# Tuning a nanobody against a thioredoxin family protein

The target was a thioredoxin family protein from Bacteroidota: MTPETLSELKNNEPAVMLYFHNDVCGVCKVLWPKVEALMRERFPLIKVVRVDANESRELAGQIQMMSIPGLLLYMDGHEYYRGNGMVSMSQMEEQIARPYHLMFDQA

The starting binder was a 123-residue nanobody: QVQLVESGGGLAKPGGSLRLSCVATGTVGRIIRMGWYRQAPGKDRELVAEIRILGFTSYADSVKGRFTISRDDAKNAVYLQMSDLKSEDTAVYYCNIITLDLNVEDRKRETYWGQGTRVTVSS

Structure prediction before any mutation:
Amino acid sequence: MTPETLSELKNNEPAVMLYFHNDVCGVCKVLWPKVEALMRERFPLIKVVRVDANESRELAGQIQMMSIPGLLLYMDGHEYYRGNGMVSMSQMEEQIARPYHLMFDQA
Amino acid sequence: QVQLVESGGGLAKPGGSLRLSCVATGTVGRIIRMGWYRQAPGKDRELVAEIRILGFTSYADSVKGRFTISRDDAKNAVYLQMSDLKSEDTAVYYCNIITLDLNVEDRKRETYWGQGTRVTVSS
């Protein structure tokens, strides 16, 4: 993934989450099933994209994603959530829920 | 079909104020961005201000501190309060709305433009 590809993605999607990983990251392998399940069950209108950190070094540098696993949520093209390492699913859910419902729920 | 109804343009003196309004009517989907563009004679169309669904706003440098964008989601409306008007603000102002189809399988964006409302600032 390049900076240009991210720019297109976040401008064309109302909400997108990037999951930064690589094939040798043990924490990434443990965390991914939890992230996938939470996003599928609670936030289905957020597009989730897996990003190989080794193939995306320019992007990682520009957005300052310095470690993996890394999570980055854009809503309306703006960063709304960022996490690294073994993040808490309950804290992530709490931070995502309000902006998600503001964007996708009818009042 | 979505139709945009613009109002509030006209003549103003330097230092004056105008309030532009744009209301979206018809089968309006989920509005994710609303904004105002302008085009002066001999110039390209430029962004003046936009407001996004989560409340983020952006302004052209030339209007910061003088113009304020706002929205009323109940009316599907966007407003541009223009204050301290200058002759260089003379242009046709266009309402712009971006909608999203919330079908999970097909998240298609639609872009709509108003026909424009003229703003003339002269002494």

The site on the target combined helical residues (N11, N12, P99 and L102 to F104), strand residues (M75, H78 and Y80) and loops (E13, P14, P44 to I46, D76 and D105 to A107). Numbering runs sequentially along each chain rather than following an antibody scheme.

All structures and outcomes here were computed, and none was measured in an assay. Each mutant carried one substitution in the nanobody and was compared with the reference, the best design up to that point.

## Side chains in the CDR loops

The starting nanobody could not be placed reliably on the target, so L100 in CDR3 had no known partners. L100N was expected to hurt. The placement stayed uncertain, leaving no contacts to explain why.

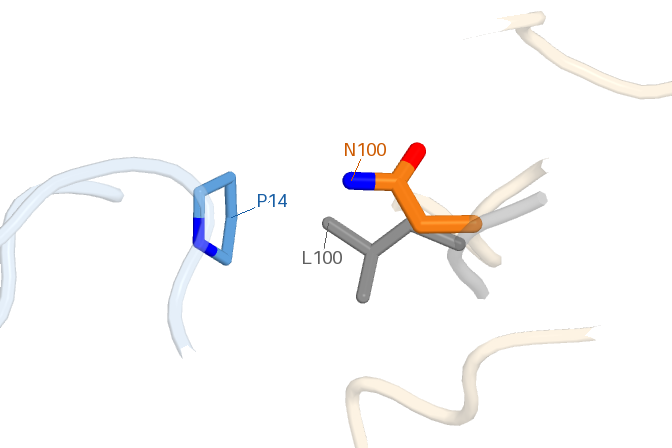
L100N near target P14, with the old side chain in gray, the new one in orange and target residues in blue. Here and below, any dashes link polar atoms that lie close in one sampled model; only those that persist from model to model count as bonds in the text.

F56W enlarged an aromatic residue in CDR2, also without known partners. The prediction was essentially unchanged, and the nanobody still had no clear position.

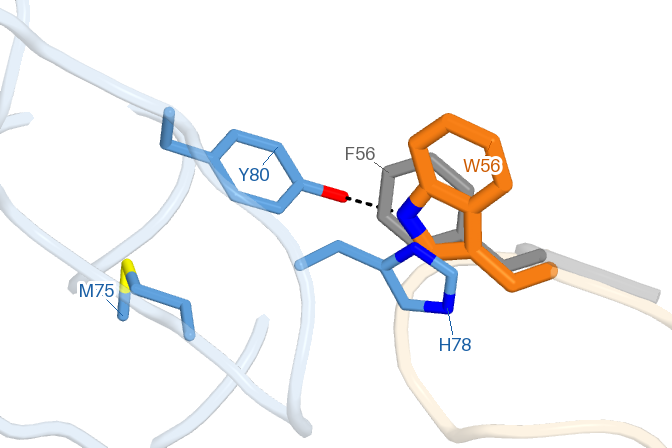
F56W with target M75, H78 and Y80.

L100Y put an aromatic ring in place of the CDR3 leucine. It was expected to make little difference. The tyrosine was modelled against target P14, with a hydrogen bond to the backbone of N12, but these contacts did not amount to a better design.

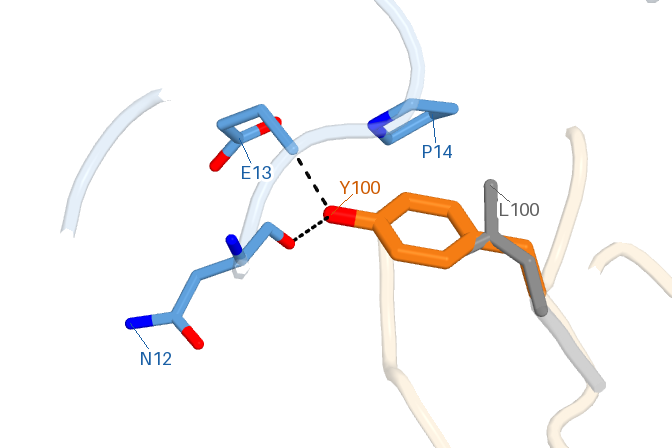
L100Y with target N12, E13 and P14.

R52L replaced a CDR2 arginine, whose contacts were likewise unknown, with a shorter, uncharged residue. This was predicted to destabilize the complex. With neither version reliably placed, the cause was unclear.

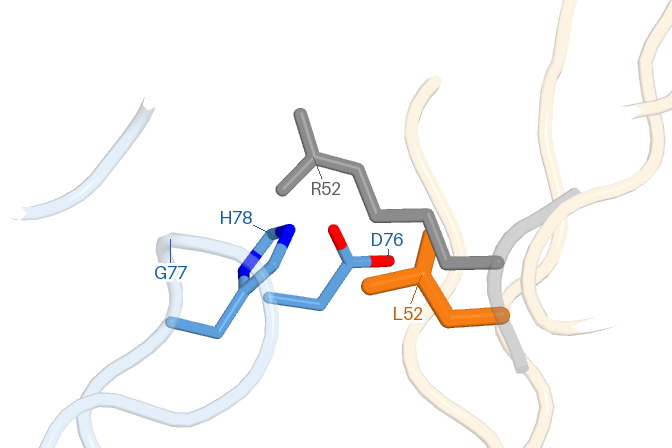
R52L with target D76, G77 and H78.

I32W swapped an isoleucine in CDR1, again with no established contacts, for tryptophan. The substitution was predicted to stabilize the complex greatly, and it became the reference. The nanobody now had a well-defined position, with W32 lying against target N12, E13 and P14 and hydrogen-bonding to D76. The indole probably suited this spot because it offers both a broad face and an NH donor, linking two stretches of the target that are distant in sequence.

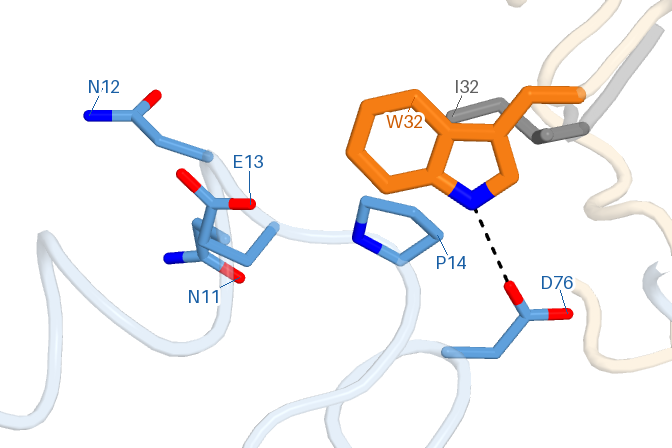
I32W with target N11 to P14 and D76.

## Around P14 and the target's C-terminal end

In the new reference, L100 rested on target P14 and F104. L100I, which only moves the side chain's branch point, was expected to hurt. Isoleucine kept P14 but lost F104. Further along CDR3, binder V104 came away from target P44 and L45, and binder R107 shifted its hydrogen bond from the backbone of P44 to that of L45. Branching next to the backbone may have disturbed how the whole loop sat.

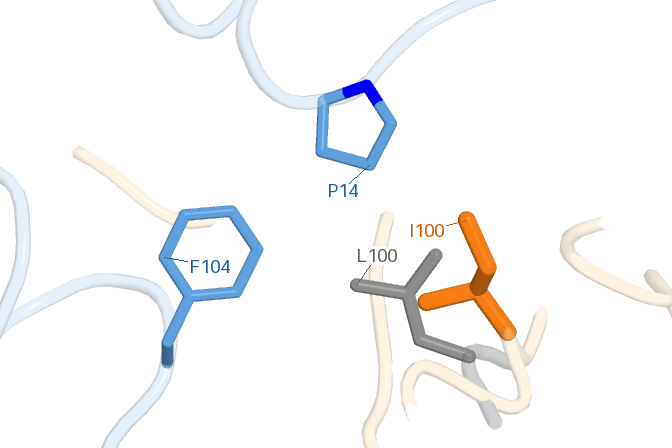
L100I with target P14 and F104.

R30G removed a CDR1 side chain that hydrogen-bonded to the backbone of target L102, M103 and D105. It was expected to hurt badly. Glycine only grazed Q106, and a new bond from binder R107 to the L45 backbone did not compensate. Carbonyls at the end of a helix often lack partners, and arginine can donate to several at once, so R30 had probably been capping this one.

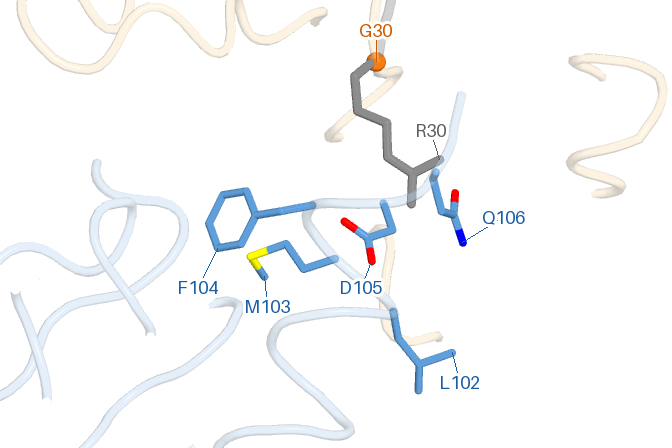
R30G with target L102 to Q106.

## The surface around D76

F56W was tried again, now in the I32W background, where F56 lay against target D76, H78 and Y80. This time it was expected to help, and the reference became I32W/F56W. Tryptophan kept those neighbours and added a hydrogen bond to Y80, which phenylalanine's ring cannot form. The same substitution had been neutral earlier, presumably because the bond was of little use until the nanobody was held in place.

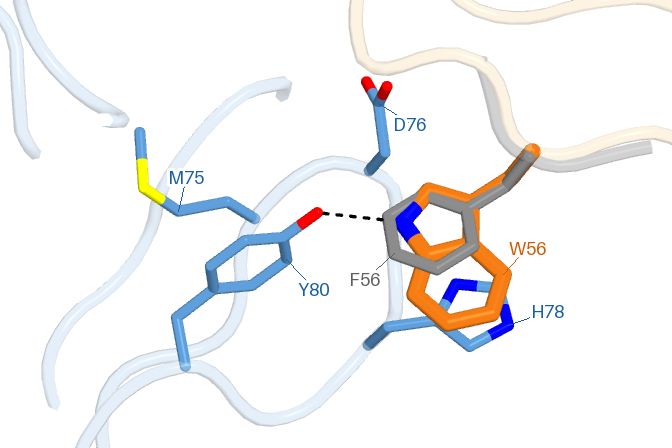
F56W with target M75, D76, H78 and Y80.

Binder R52 leaned on target D76 and hydrogen-bonded to its backbone. Trimming it away with R52G was predicted to destabilize the complex. Glycine hardly reached D76, so the cost could have come from the missing bond, the missing surface or both.

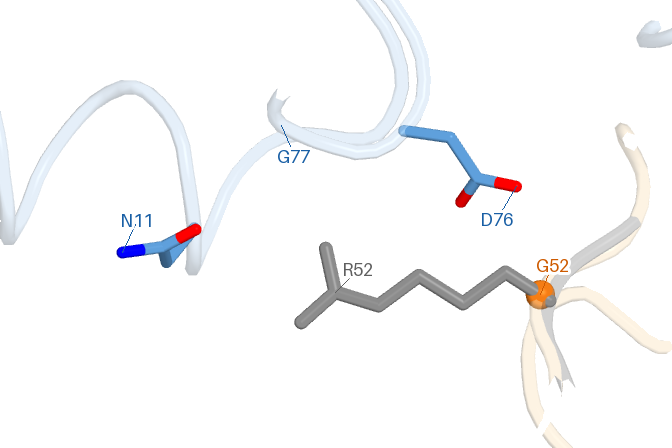
R52G with target N11, D76 and G77.

W32L put a smaller, aliphatic side chain where tryptophan covered target N12 to P14 and bonded to D76. The predicted destabilization was large, and the nanobody lost its defined position. Like the original isoleucine, leucine has no ring or side-chain donor, which suggested that hydrophobicity alone was insufficient here.

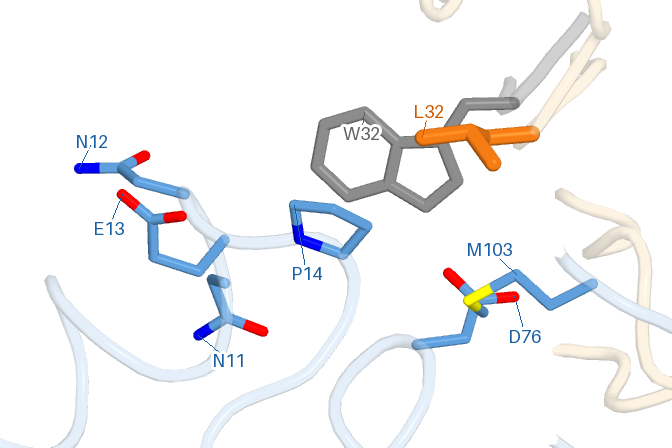
W32L with target N11 to P14, D76 and M103.

W32H offered the same target residues a smaller ring that could still donate a hydrogen bond. It was expected to hurt severely. Histidine touched only P14 and made no bond to D76, although binder R107 and R109 gained contact with target L45 and N12, respectively. The imidazole was probably too small to span the distance that the indole had.

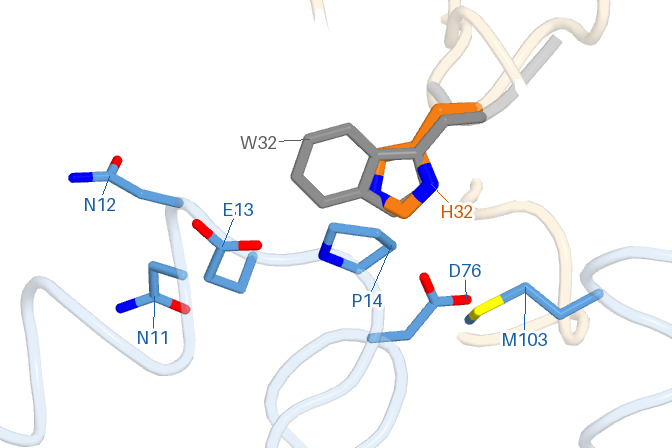
W32H with target N11 to P14, D76 and M103.

W56E introduced an acid where tryptophan met target D76, H78 and Y80 and bonded to the last of these. This was predicted to destabilize the complex sharply, and no reliable placement remained. Losing the ring while bringing a negative charge close to D76 was a plausible cause.

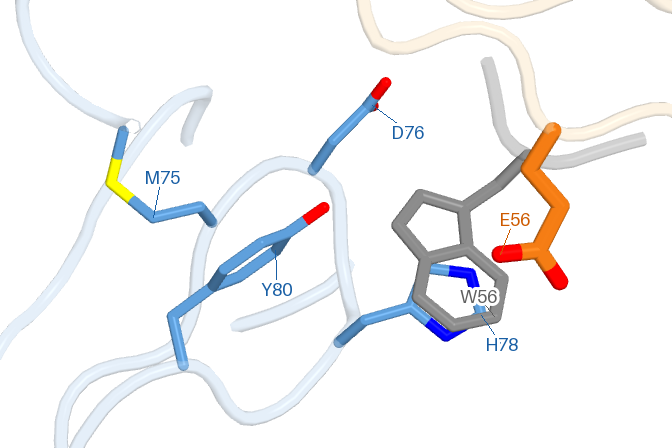
W56E with target M75, D76, H78 and Y80.

W56Y presented that patch with a different aromatic residue. The predicted effect was negligible, and tryptophan stayed. Tyrosine had the same neighbours and also hydrogen-bonded to Y80. Together, the variants suggested that position 56 preferred a ring with a polar group, and that either ring would serve.

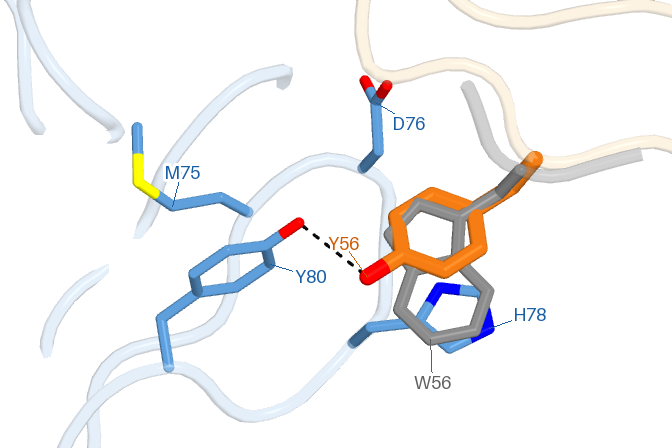
W56Y with target M75, D76, H78 and Y80.

## Beside N12 and D76

R109W replaced a CDR3 arginine that hydrogen-bonded to the backbone of target N12. It was expected neither to help nor to hurt, so arginine remained. Tryptophan gave up that bond and settled against P14. Elsewhere, binder R30 gained packing with target D105, while binder R107 lost its bond to P44. The gains and losses may simply have cancelled.

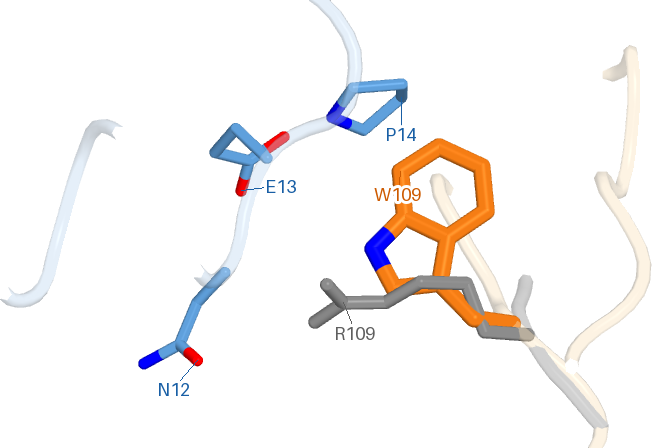
R109W with target N12, E13 and P14.

R52F exchanged the arginine that touched target D76 and bonded to its backbone for a nonpolar ring. This was predicted to stabilize the complex, making I32W/R52F/F56W the reference. Phenylalanine stayed against D76 without any hydrogen bond, so that bond was dispensable. Since glycine had fared worse, as had leucine in the starting background, a large, flat group may have covered this loop best. The contacts alone did not explain the gain.

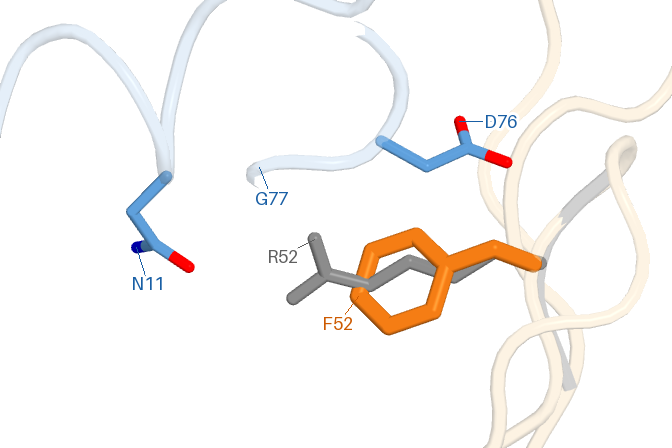
R52F with target N11, D76 and G77.

Next door, I53 touched target M103 and used its own backbone to hydrogen-bond to D76. I53A left the predicted stability about the same and was not kept. Alanine retained both interactions, suggesting that the main chain did most of the work here.

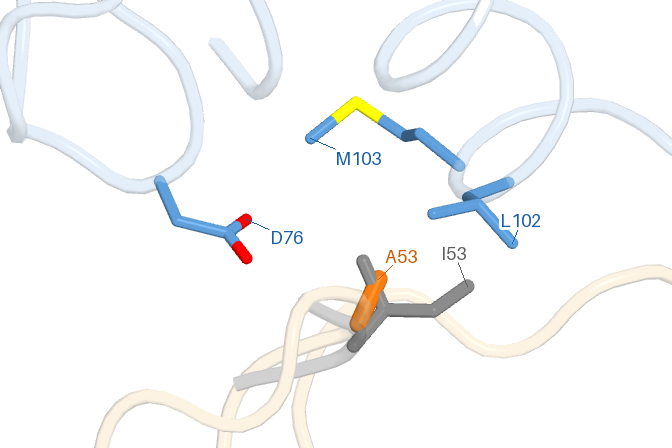
I53A with target D76, L102 and M103.

W32Q placed a flexible amide where tryptophan lay along target N12 to P14 and bonded to D76. It was expected to hurt greatly, and the nanobody's position again became uncertain. Glutamine can donate a hydrogen bond, but that apparently could not replace a large, rigid ring.

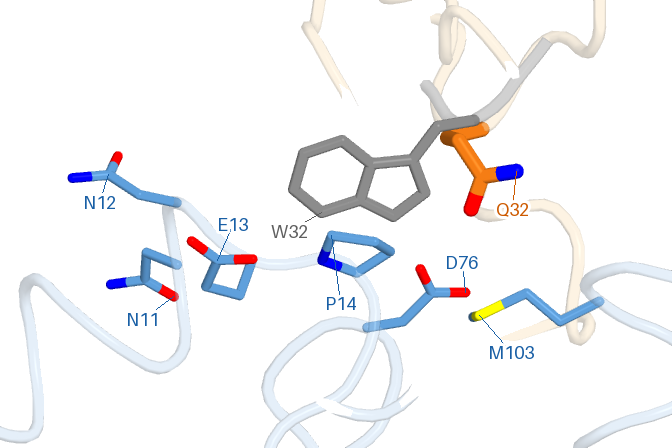
W32Q with target N11 to P14, D76 and M103.

## The assembled interface

The best design was I32W/R52F/F56W, with a confidently modelled interface and far better predicted binding than the starting nanobody: QVQLVESGGGLAKPGGSLRLSCVATGTVGRIWRMGWYRQAPGKDRELVAEIFILGWTSYADSVKGRFTISRDDAKNAVYLQMSDLKSEDTAVYYCNIITLDLNVEDRKRETYWGQGTRVTVSS

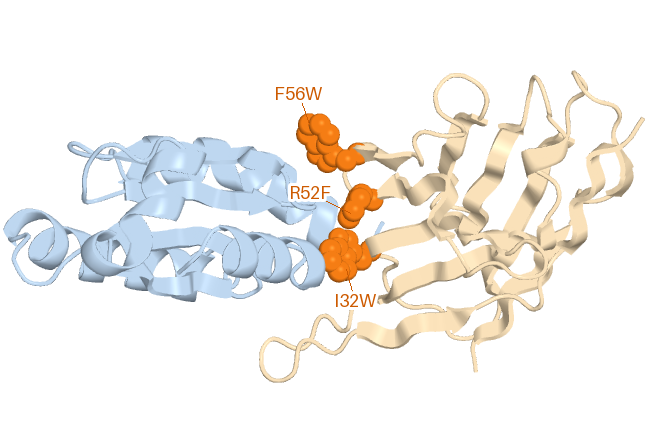
The final complex, with the target in pale blue, the binder in pale orange and the side chains that differ from the start as orange spheres.

Above all, the predictions favored two side chains in CDR1: tryptophan at 32, bridging target N12 to P14 and D76, and arginine at 30, bonding to the backbone near the target's C-terminus.

In CDR2 they favored aromatic rings around target D76, with phenylalanine at 52 and tryptophan or tyrosine at 56 to bond with Y80. The backbones of binder I53 and L54 also bonded to D76, and position 53 tolerated alanine. L54 nestled among target M75, Y80, L102 and M103, though it was never varied.

In CDR3, leucine at 100 suited target P14 and F104. Position 109 accepted tryptophan as well as arginine, which in the final model formed a salt bridge with target E13.

The predictions argued against smaller residues at 32, glycine at 30 or 52, leucine at 52, an acid at 56, and isoleucine or asparagine at 100. They also favored securing the CDR1 anchor first, since the benefit of F56W appeared only once W32 was present.